# Substitutions in a minibinder against a DinB family protein

The target was a DinB family protein from a Gemmatimonadota bacterium.

Target sequence: MLPTLLHHLIWADLRTASALDSIAEPPAELLRTWGHLLAAEATWLARLAGREPEVPIWPTLDREACRALMVRNHDELRRWAAAPSADLDATVAYANSRGTRFENRVSDILHHVAMHGMYHRGQVAQEVRRLGGEPVSTDLIFYLREQ

Starting binder sequence: SLKEEFEKELEKFLEKLEKIGEFFEKNGGSFGKNFLEAFKDFLRQFMETLKKEMGNLEEAIRFIRIFSKLFLEDMEEEYGKNEELKKLLKELKN

Folding the sequences together gives this model.
């Protein structure tokens, strides 16, 4: 169910942000990877809204700017999680960064955003573990057991 | 059968992920072999859950195809400056 996946995304991002807080001086590369995850969310949300993306796909953000972007993303994702079926079944047209045009169902894009987030959270978790930080699980199955 | 088509489409996507993982392992990328295997296991579980919730194998097959295309487009946007990876992604889109 799409709302469940979007709420998992929000929950998982918050846990990942907490894991990043366990590293007192995160290297620039770790913040770059975390910022990319959030920028990808923001890019897809902008495409869904017919807006131009507000951040580059590989931004340079400090910890506070990442948190601000995450909160903005989550506000939009919560609105989509509550959206009526007619809005989720609609199509949206957009162009990617190379100018290639697409038309996709809103619900397909939102499923993709949830899955893409799982992929990039894996990258962040790997880097946190490598740096000796506090690992966290963000697996969908683990989330579903807690509900 | 639709069941066979679902499995075929899922395996096609998993094979694409394997080739991307092999590229990153060979070239010292950020993807580890263990991460890729965990992601593939998760993807199998996710697609089975989605199949159950959709209740329609045709919709599940459609979704795998769309997700595969969007994933490859994201990889191109994220890593498009690497000419060897760009060539691989173009081959995988075929």
């Amino acid at each position: 169910m799409l709302p469940t996946l979007l709420h998992h995304l929000i929950w998982a991002d918050l846990r990942t942000a907490s894991a990043l807080d366990s590293i007192a001086e995160p290297p620039a590369e770790l913040l770059r990877t975390w910022g990319h995850l959030l920028a990808a969310e923001a890019t897809w949300l902008a495409r869904l809204a017919g807006r131009e993306p507000e951040v580059p796909i590989w931004p340079t953000l400090d910890r506070e700017a990442c948190r601000a972007l995450m909160v903005r993303n989550h506000d939009e994702l919560r609105r989509w999680a509550a959206a009526p079926s007619a809005d989720l079944d609609a199509t949206v047209a957009y162009a990617n960064s190379r100018g290639t045009r697409f038309e996709n169902r809103v619900s397909d894009i939102l499923h993709h955003v949830a899955m893409h987030g799982m992929y990039h959270r894996g990258q962040v978790a790997q880097e946190v573990r490598r740096l000796g930080g506090e690992p966290v699980s963000t697996d969908l199955i683990f989330y579903l057991r807690e509900q | 059968s639709l069941k066979e088509e679902f499995e075929k489409e899922l395996e096609k996507f998993l094979e694409k992920l394997e080739k991307i993982g092999e590229f990153f392992e060979k070239n010292g990328g950020s993807f580890g072999k263990n991460f890729l295997e965990a992601f593939k296991d998760f993807l199998r579980q996710f697609m089975e859950t989605l199949k159950k919730e959709m209740g329609n194998l045709e919709e599940a097959i459609r979704f795998i195809r769309i997700f595969s295309k969007l994933f490859l487009e994201d990889m191109e946007e994220e890593y498009g400056k690497n000419e060897e990876l760009k060539k691989l992604l173009k081959e995988l889109k075929n």

All structures and binding effects described here were predicted by computation, not measured in a laboratory.

## Step 1: isoleucine in place of Phe42

Isoleucine at binder position 42, in helix 2, scored level with the starting sequence and was not kept. Phenylalanine had rested against target Met115, Met118 and Leu140, whereas isoleucine only grazed Met118 and Asp139. The ring's contacts were apparently dispensable.

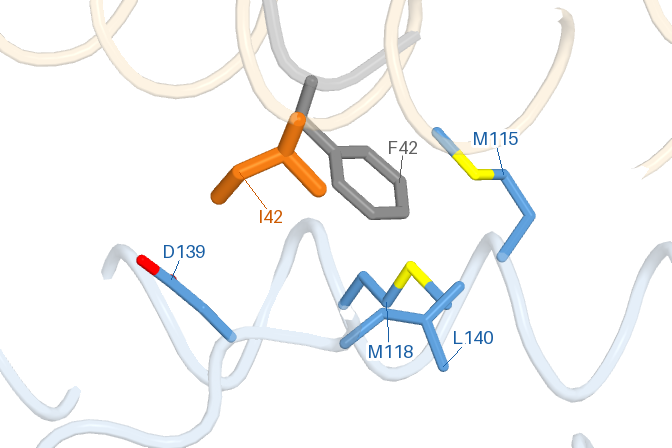
Isoleucine in place of Phe42 near target Met115, Met118 and Leu140, with the old side chain gray, the new one orange and target residues blue. Throughout, dashed lines are the polar contacts of just the one model drawn; the text counts only contacts that most of the models share.

## Step 2: lysine in place of Ser30, tyrosine in place of Thr49

Together, these substitutions scored above the parent sequence and were carried forward. In a binder loop, Ser30 had only brushed target Gln123 and Gln126; lysine formed a salt bridge with Glu127, although it approached the similarly charged Arg130. In helix 2, Thr49 had made no consistent contact, whereas tyrosine reached the hydrophobic target residues Met1, Leu140 and Leu144. Either substitution, or both, could have supplied the gain.

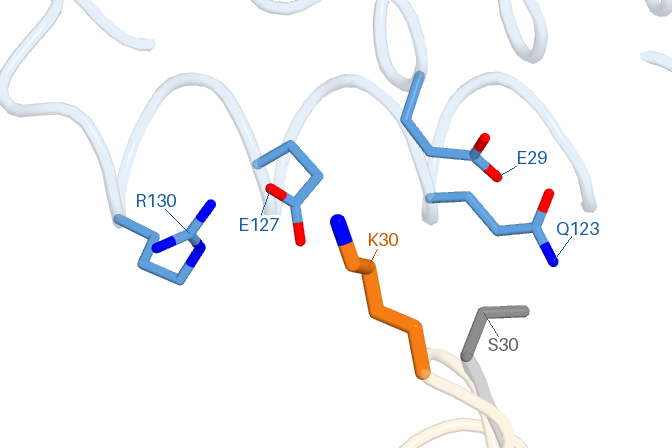
Lysine in place of Ser30, with target Glu29, Gln123, Glu127 and Arg130.

## Step 3: asparagine in place of Leu70

With asparagine at position 70 in helix 3, the binder scored below the parent sequence, so leucine stayed. Both side chains touched target His112, but a polar amide may have suited that ring less well. Binder Lys30, Phe31 and Phe35 also lost contacts with target Glu127, Gln126 and Gln123, respectively.

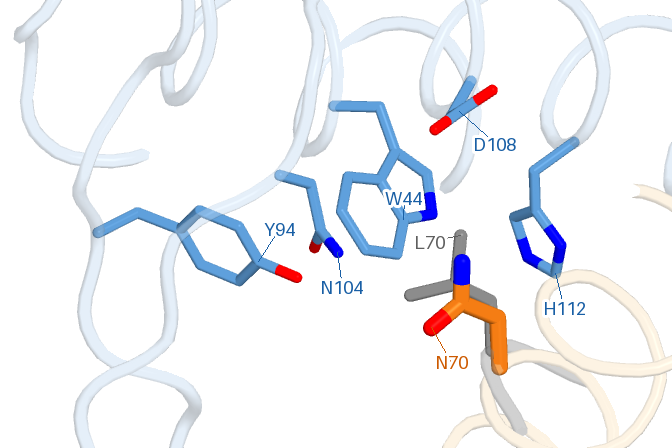
Asparagine in place of Leu70, with target Trp44, Asp108 and His112.

## Step 4: valine in place of Glu78

Valine at position 78 in helix 3 scored below the parent sequence and was discarded. Glutamate had hydrogen-bonded to target His36 and His116, with a backbone hydrogen bond to Trp58. Valine merely lay against Trp58. Losing a hydrogen-bond acceptor beside the histidines probably accounted for the decline.

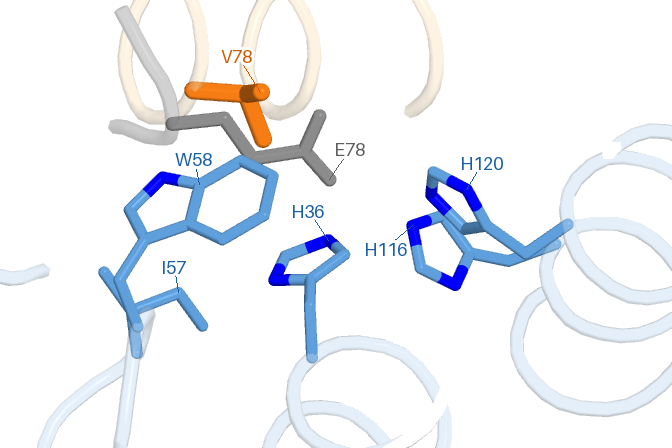
Valine in place of Glu78, with target His36, Trp58 and His116.

## Step 5: methionine in place of Glu76

The Met76 variant scored on a par with the parent sequence, which was retained. From helix 3, glutamate had made only marginal contact with target Arg98. Methionine settled against that arginine, but the added contact brought no evident benefit.

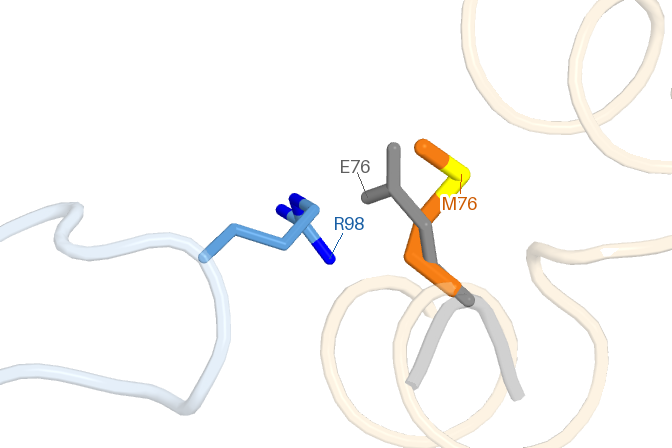
Methionine in place of Glu76, with target Arg98.

## Step 6: tyrosine in place of both Arg62 and Glu77

This pair of helix 3 substitutions scored far below the parent sequence and was dropped. Arg62 had formed a salt bridge with target Asp108, while Glu77 had paired with target Arg47 and hydrogen-bonded to Ser97. The variant could not be placed reliably on the target, so its contacts were unknown. Exchanging charged residues for bulky rings may have disrupted the fit, but neither substitution could be singled out.

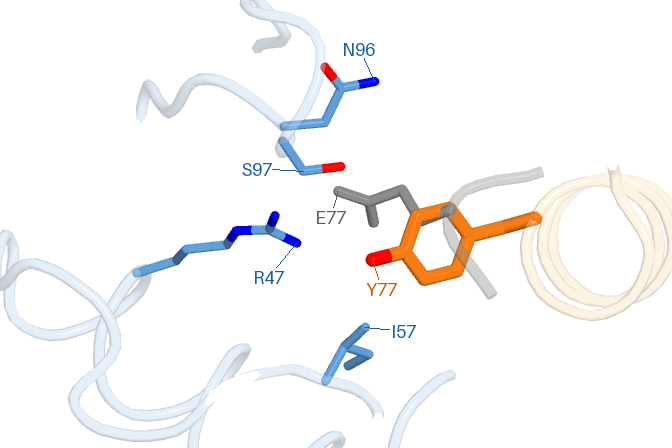
Tyrosine in place of Glu77, with target Arg47, Asn96 and Ser97.

## Step 7: methionine in place of Phe42

Methionine at position 42 scored above the parent sequence and was adopted. It kept phenylalanine's contact with target Met118 and gave up Met115. Elsewhere, binder Leu43 now met target Met115, Tyr49 reached Leu5, and Leu50 reached His111. A flexible side chain may have let helix 2 settle differently, with the benefit arising through its neighbours.

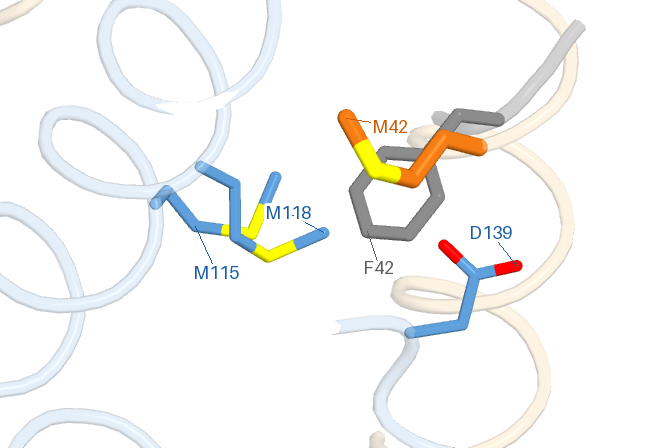
Methionine in place of Phe42, with target Met115, Met118 and Asp139.

## Step 8: histidine in place of Glu59, aspartate in place of Glu77

The binder carrying both helix 3 substitutions scored far below the parent sequence and was set aside. Glu59 had formed a salt bridge with target Arg105, whereas histidine found no lasting partner. The shorter Asp77 still hydrogen-bonded to target Ser97, but lost that residue's backbone and switched its salt bridge from Arg47 to Arg98. The cost could not be divided between the substitutions.

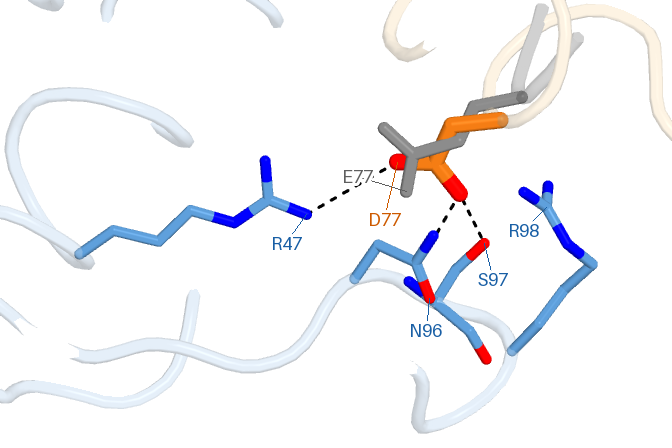
Aspartate in place of Glu77, with target Arg47, Ser97 and Arg98.

## Step 9: valine in place of Leu70

Valine at position 70 scored far below the parent sequence, and leucine was again retained. Valine kept the contact with target His112 and added Trp44, while binder Asp74 lost its contact with target His116. The contacts did not readily explain so large a drop. Since asparagine had also fared poorly, the site seemed to need leucine's shape as well as its hydrophobicity.

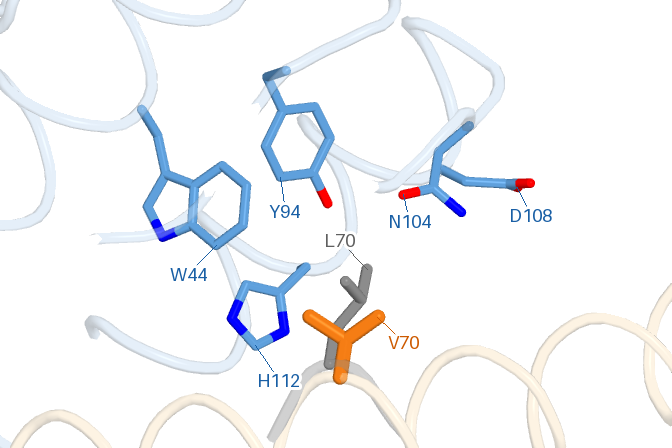
Valine in place of Leu70, with target Trp44 and His112.

## Step 10: valine in place of Leu43, leucine in place of Phe67

This combination scored above the parent sequence and replaced it. In helix 2, Leu43 had touched target Met115, whereas valine only skimmed Met118. In helix 3, Leu67 preserved phenylalanine's contacts with target His112 and Met115 and added His111. Binder Phe13, Phe39 and Gln45 gained contacts with target Met115, Met118 and Ile141, respectively. The smaller side chains may have allowed closer packing, although their separate effects were unresolved.

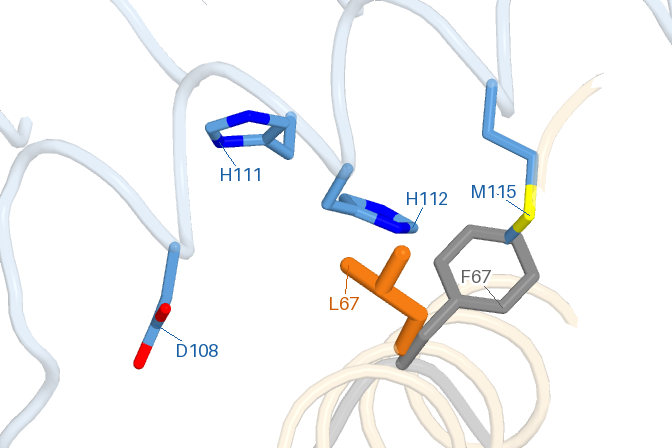
Leucine in place of Phe67, with target His111, His112 and Met115.

## Step 11: methionine in place of Phe63

At position 63 in helix 3, methionine scored above the parent sequence and was carried forward. Phenylalanine had lain against target Asp108 and His111; methionine kept only His111, and binder Glu77 gained contact with target Asn96. A pliable chain perhaps fitted beside the histidine more easily, though the contacts alone did not explain the improvement.

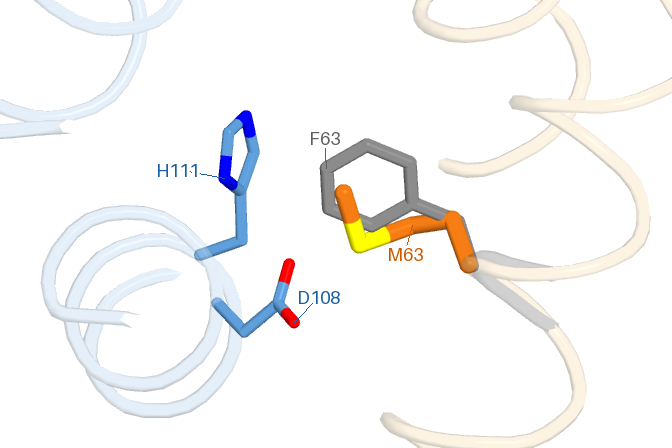
Methionine in place of Phe63, with target Asp108 and His111.

## Step 12: valine in place of Ile66

Shortening Ile66 to valine gave a binder that scored level with the parent sequence and was not kept. Both residues leaned on target Asp108 from helix 3, suggesting that isoleucine's extra carbon contributed little.

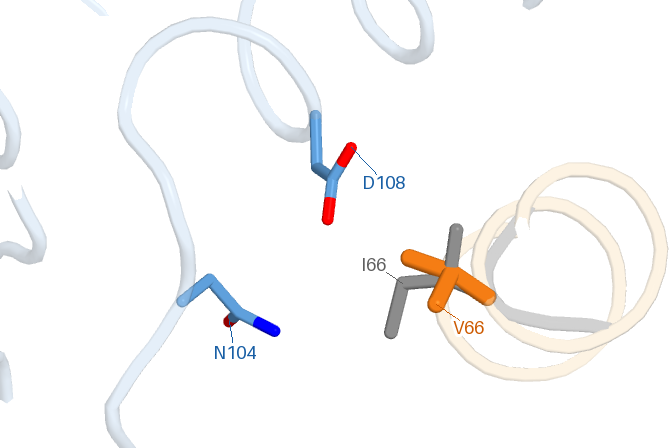
Valine in place of Ile66, with target Asn104 and Asp108.

## Step 13: valine in place of Ile66, methionine in place of Glu76

Combined, these substitutions scored about the same as the parent sequence, which stayed unchanged. Val66 maintained the contact with target Asp108. In this parent, Glu76 had formed a salt bridge with target Arg98, which methionine scarcely reached. Binder Leu36 also lost contact with target Tyr119, without an evident net cost.

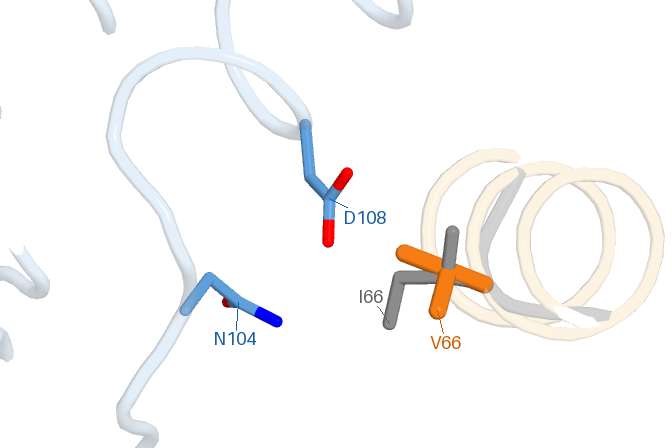
Valine in place of Ile66, with target Asn104 and Asp108.

## Step 14: lysine in place of Met42

Lysine at position 42 scored alongside the parent sequence, and methionine was kept. Both touched target Met118. Lysine's long aliphatic stem could presumably stand in for methionine despite its charged tip.

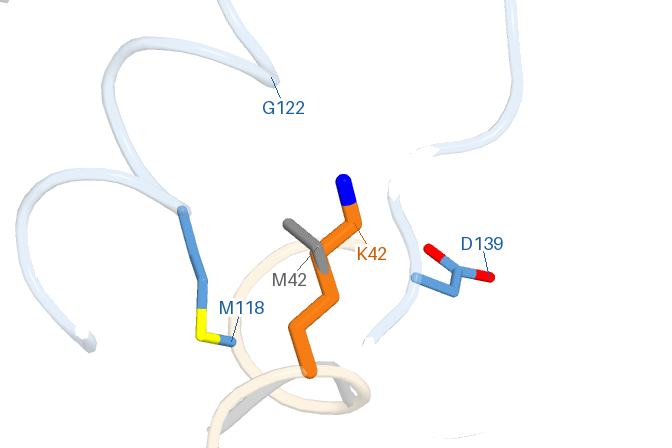
Lysine in place of Met42, with target Met118, Gly122 and Asp139.

## Step 15: methionine in place of Glu76

Introduced alone, Met76 scored even with the parent sequence and was not adopted. The salt bridge to target Arg98 gave way to a glancing contact, implying that this charge pair added little to predicted binding.

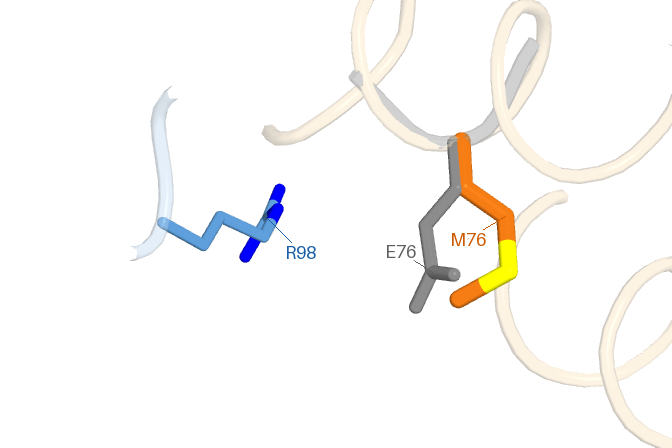
Methionine in place of Glu76, with target Arg98.

## Step 16: aspartate in place of Phe46

The Asp46 variant scored far below the parent sequence and was discarded. From helix 2, phenylalanine had covered target Leu5, Ala114, Met115 and Met118. Aspartate reached only Met118 and Leu140, and binder Tyr49, Phe71 and Asp74 also lost interactions. Placing a short, charged side chain on this hydrophobic patch probably both removed packing and imposed a desolvation cost.

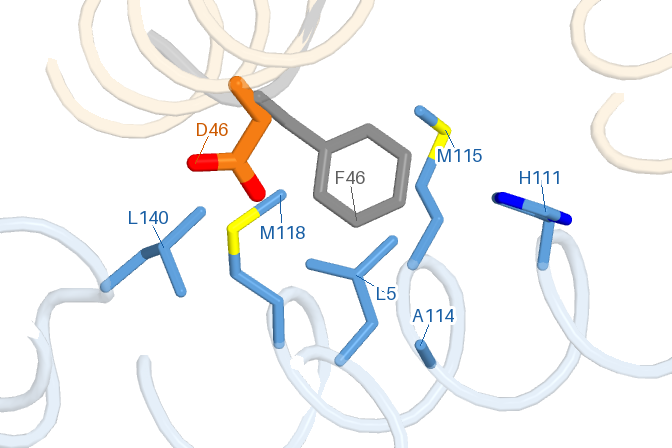
Aspartate in place of Phe46, with target Leu5, Ala114, Met115, Met118 and Leu140.

## Step 17: valine in place of Met42, arginine in place of Glu77

These substitutions together scored level with the parent sequence and were not kept. Val42 still touched target Met118. Arg77 lost glutamate's interactions with target Asn96 and Ser97, lay against Ile57, and faced Arg47 with a like charge instead of a salt bridge. The contacts did not explain this tolerance, which cautioned against blaming position 77 alone for steps 6 and 8.

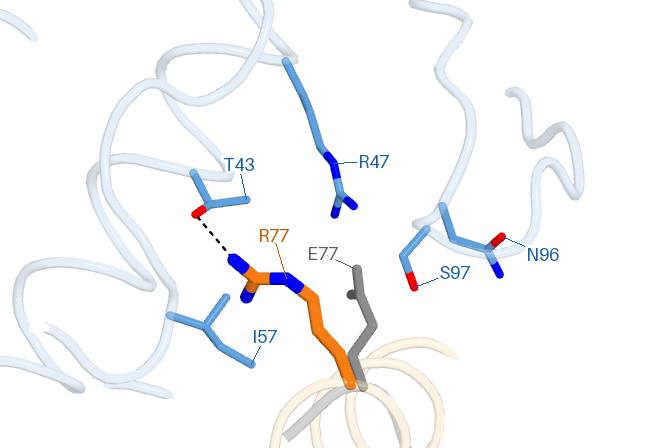
Arginine in place of Glu77, with target Arg47, Ile57, Asn96 and Ser97.

## The final design and the target's preferences

The best design, reached in step 11, scored far above the starting sequence and had a confidently predicted interface. It carried Lys30, Met42, Val43, Tyr49, Met63 and Leu67.

Final binder sequence: SLKEEFEKELEKFLEKLEKIGEFFEKNGGKFGKNFLEAFKDMVRQFMEYLKKEMGNLEEAIRMIRILSKLFLEDMEEEYGKNEELKKLLKELKN

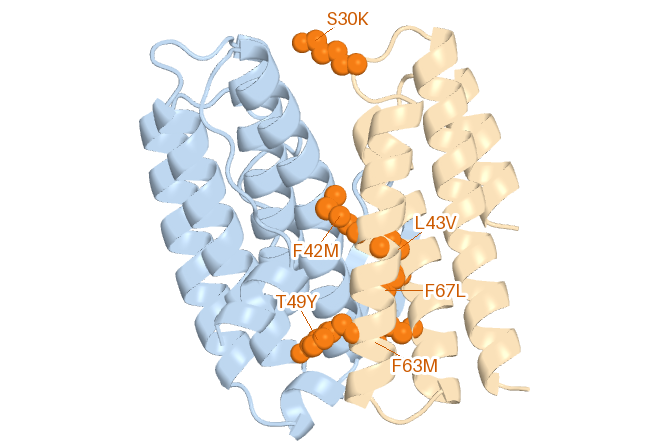
The final complex, with the target pale blue, the binder pale orange and side chains that differ from the start as orange spheres.

The predictions favored hydrophobic coverage of the target surface around Leu5, Met115 and Met118, with phenylalanine at binder position 46. Binder Phe35, Phe39 and Phe71 surrounded target Tyr119, although they were never varied. Tyr49, extending to target Leu140 and Leu144, and Lys30, opposite target Glu127, were favored as a pair.

Beside target His111 and His112, the preferred binder side chains were nonaromatic and hydrophobic: Met63, Leu70 and, jointly with Val43, Leu67. Target His36 and His116 appeared to need a hydrogen-bonding partner, supplied by binder Glu78. Binder position 42 favored methionine over phenylalanine but accepted lysine, and positions 66 and 76 tolerated the alternatives tried.

The predictions argued against aspartate at binder position 46, asparagine or valine at 70, and valine at 78. They also disfavored changing Glu77 together with Glu59 or Arg62 in the ways tried, although none of those salt bridges was shown to be individually essential.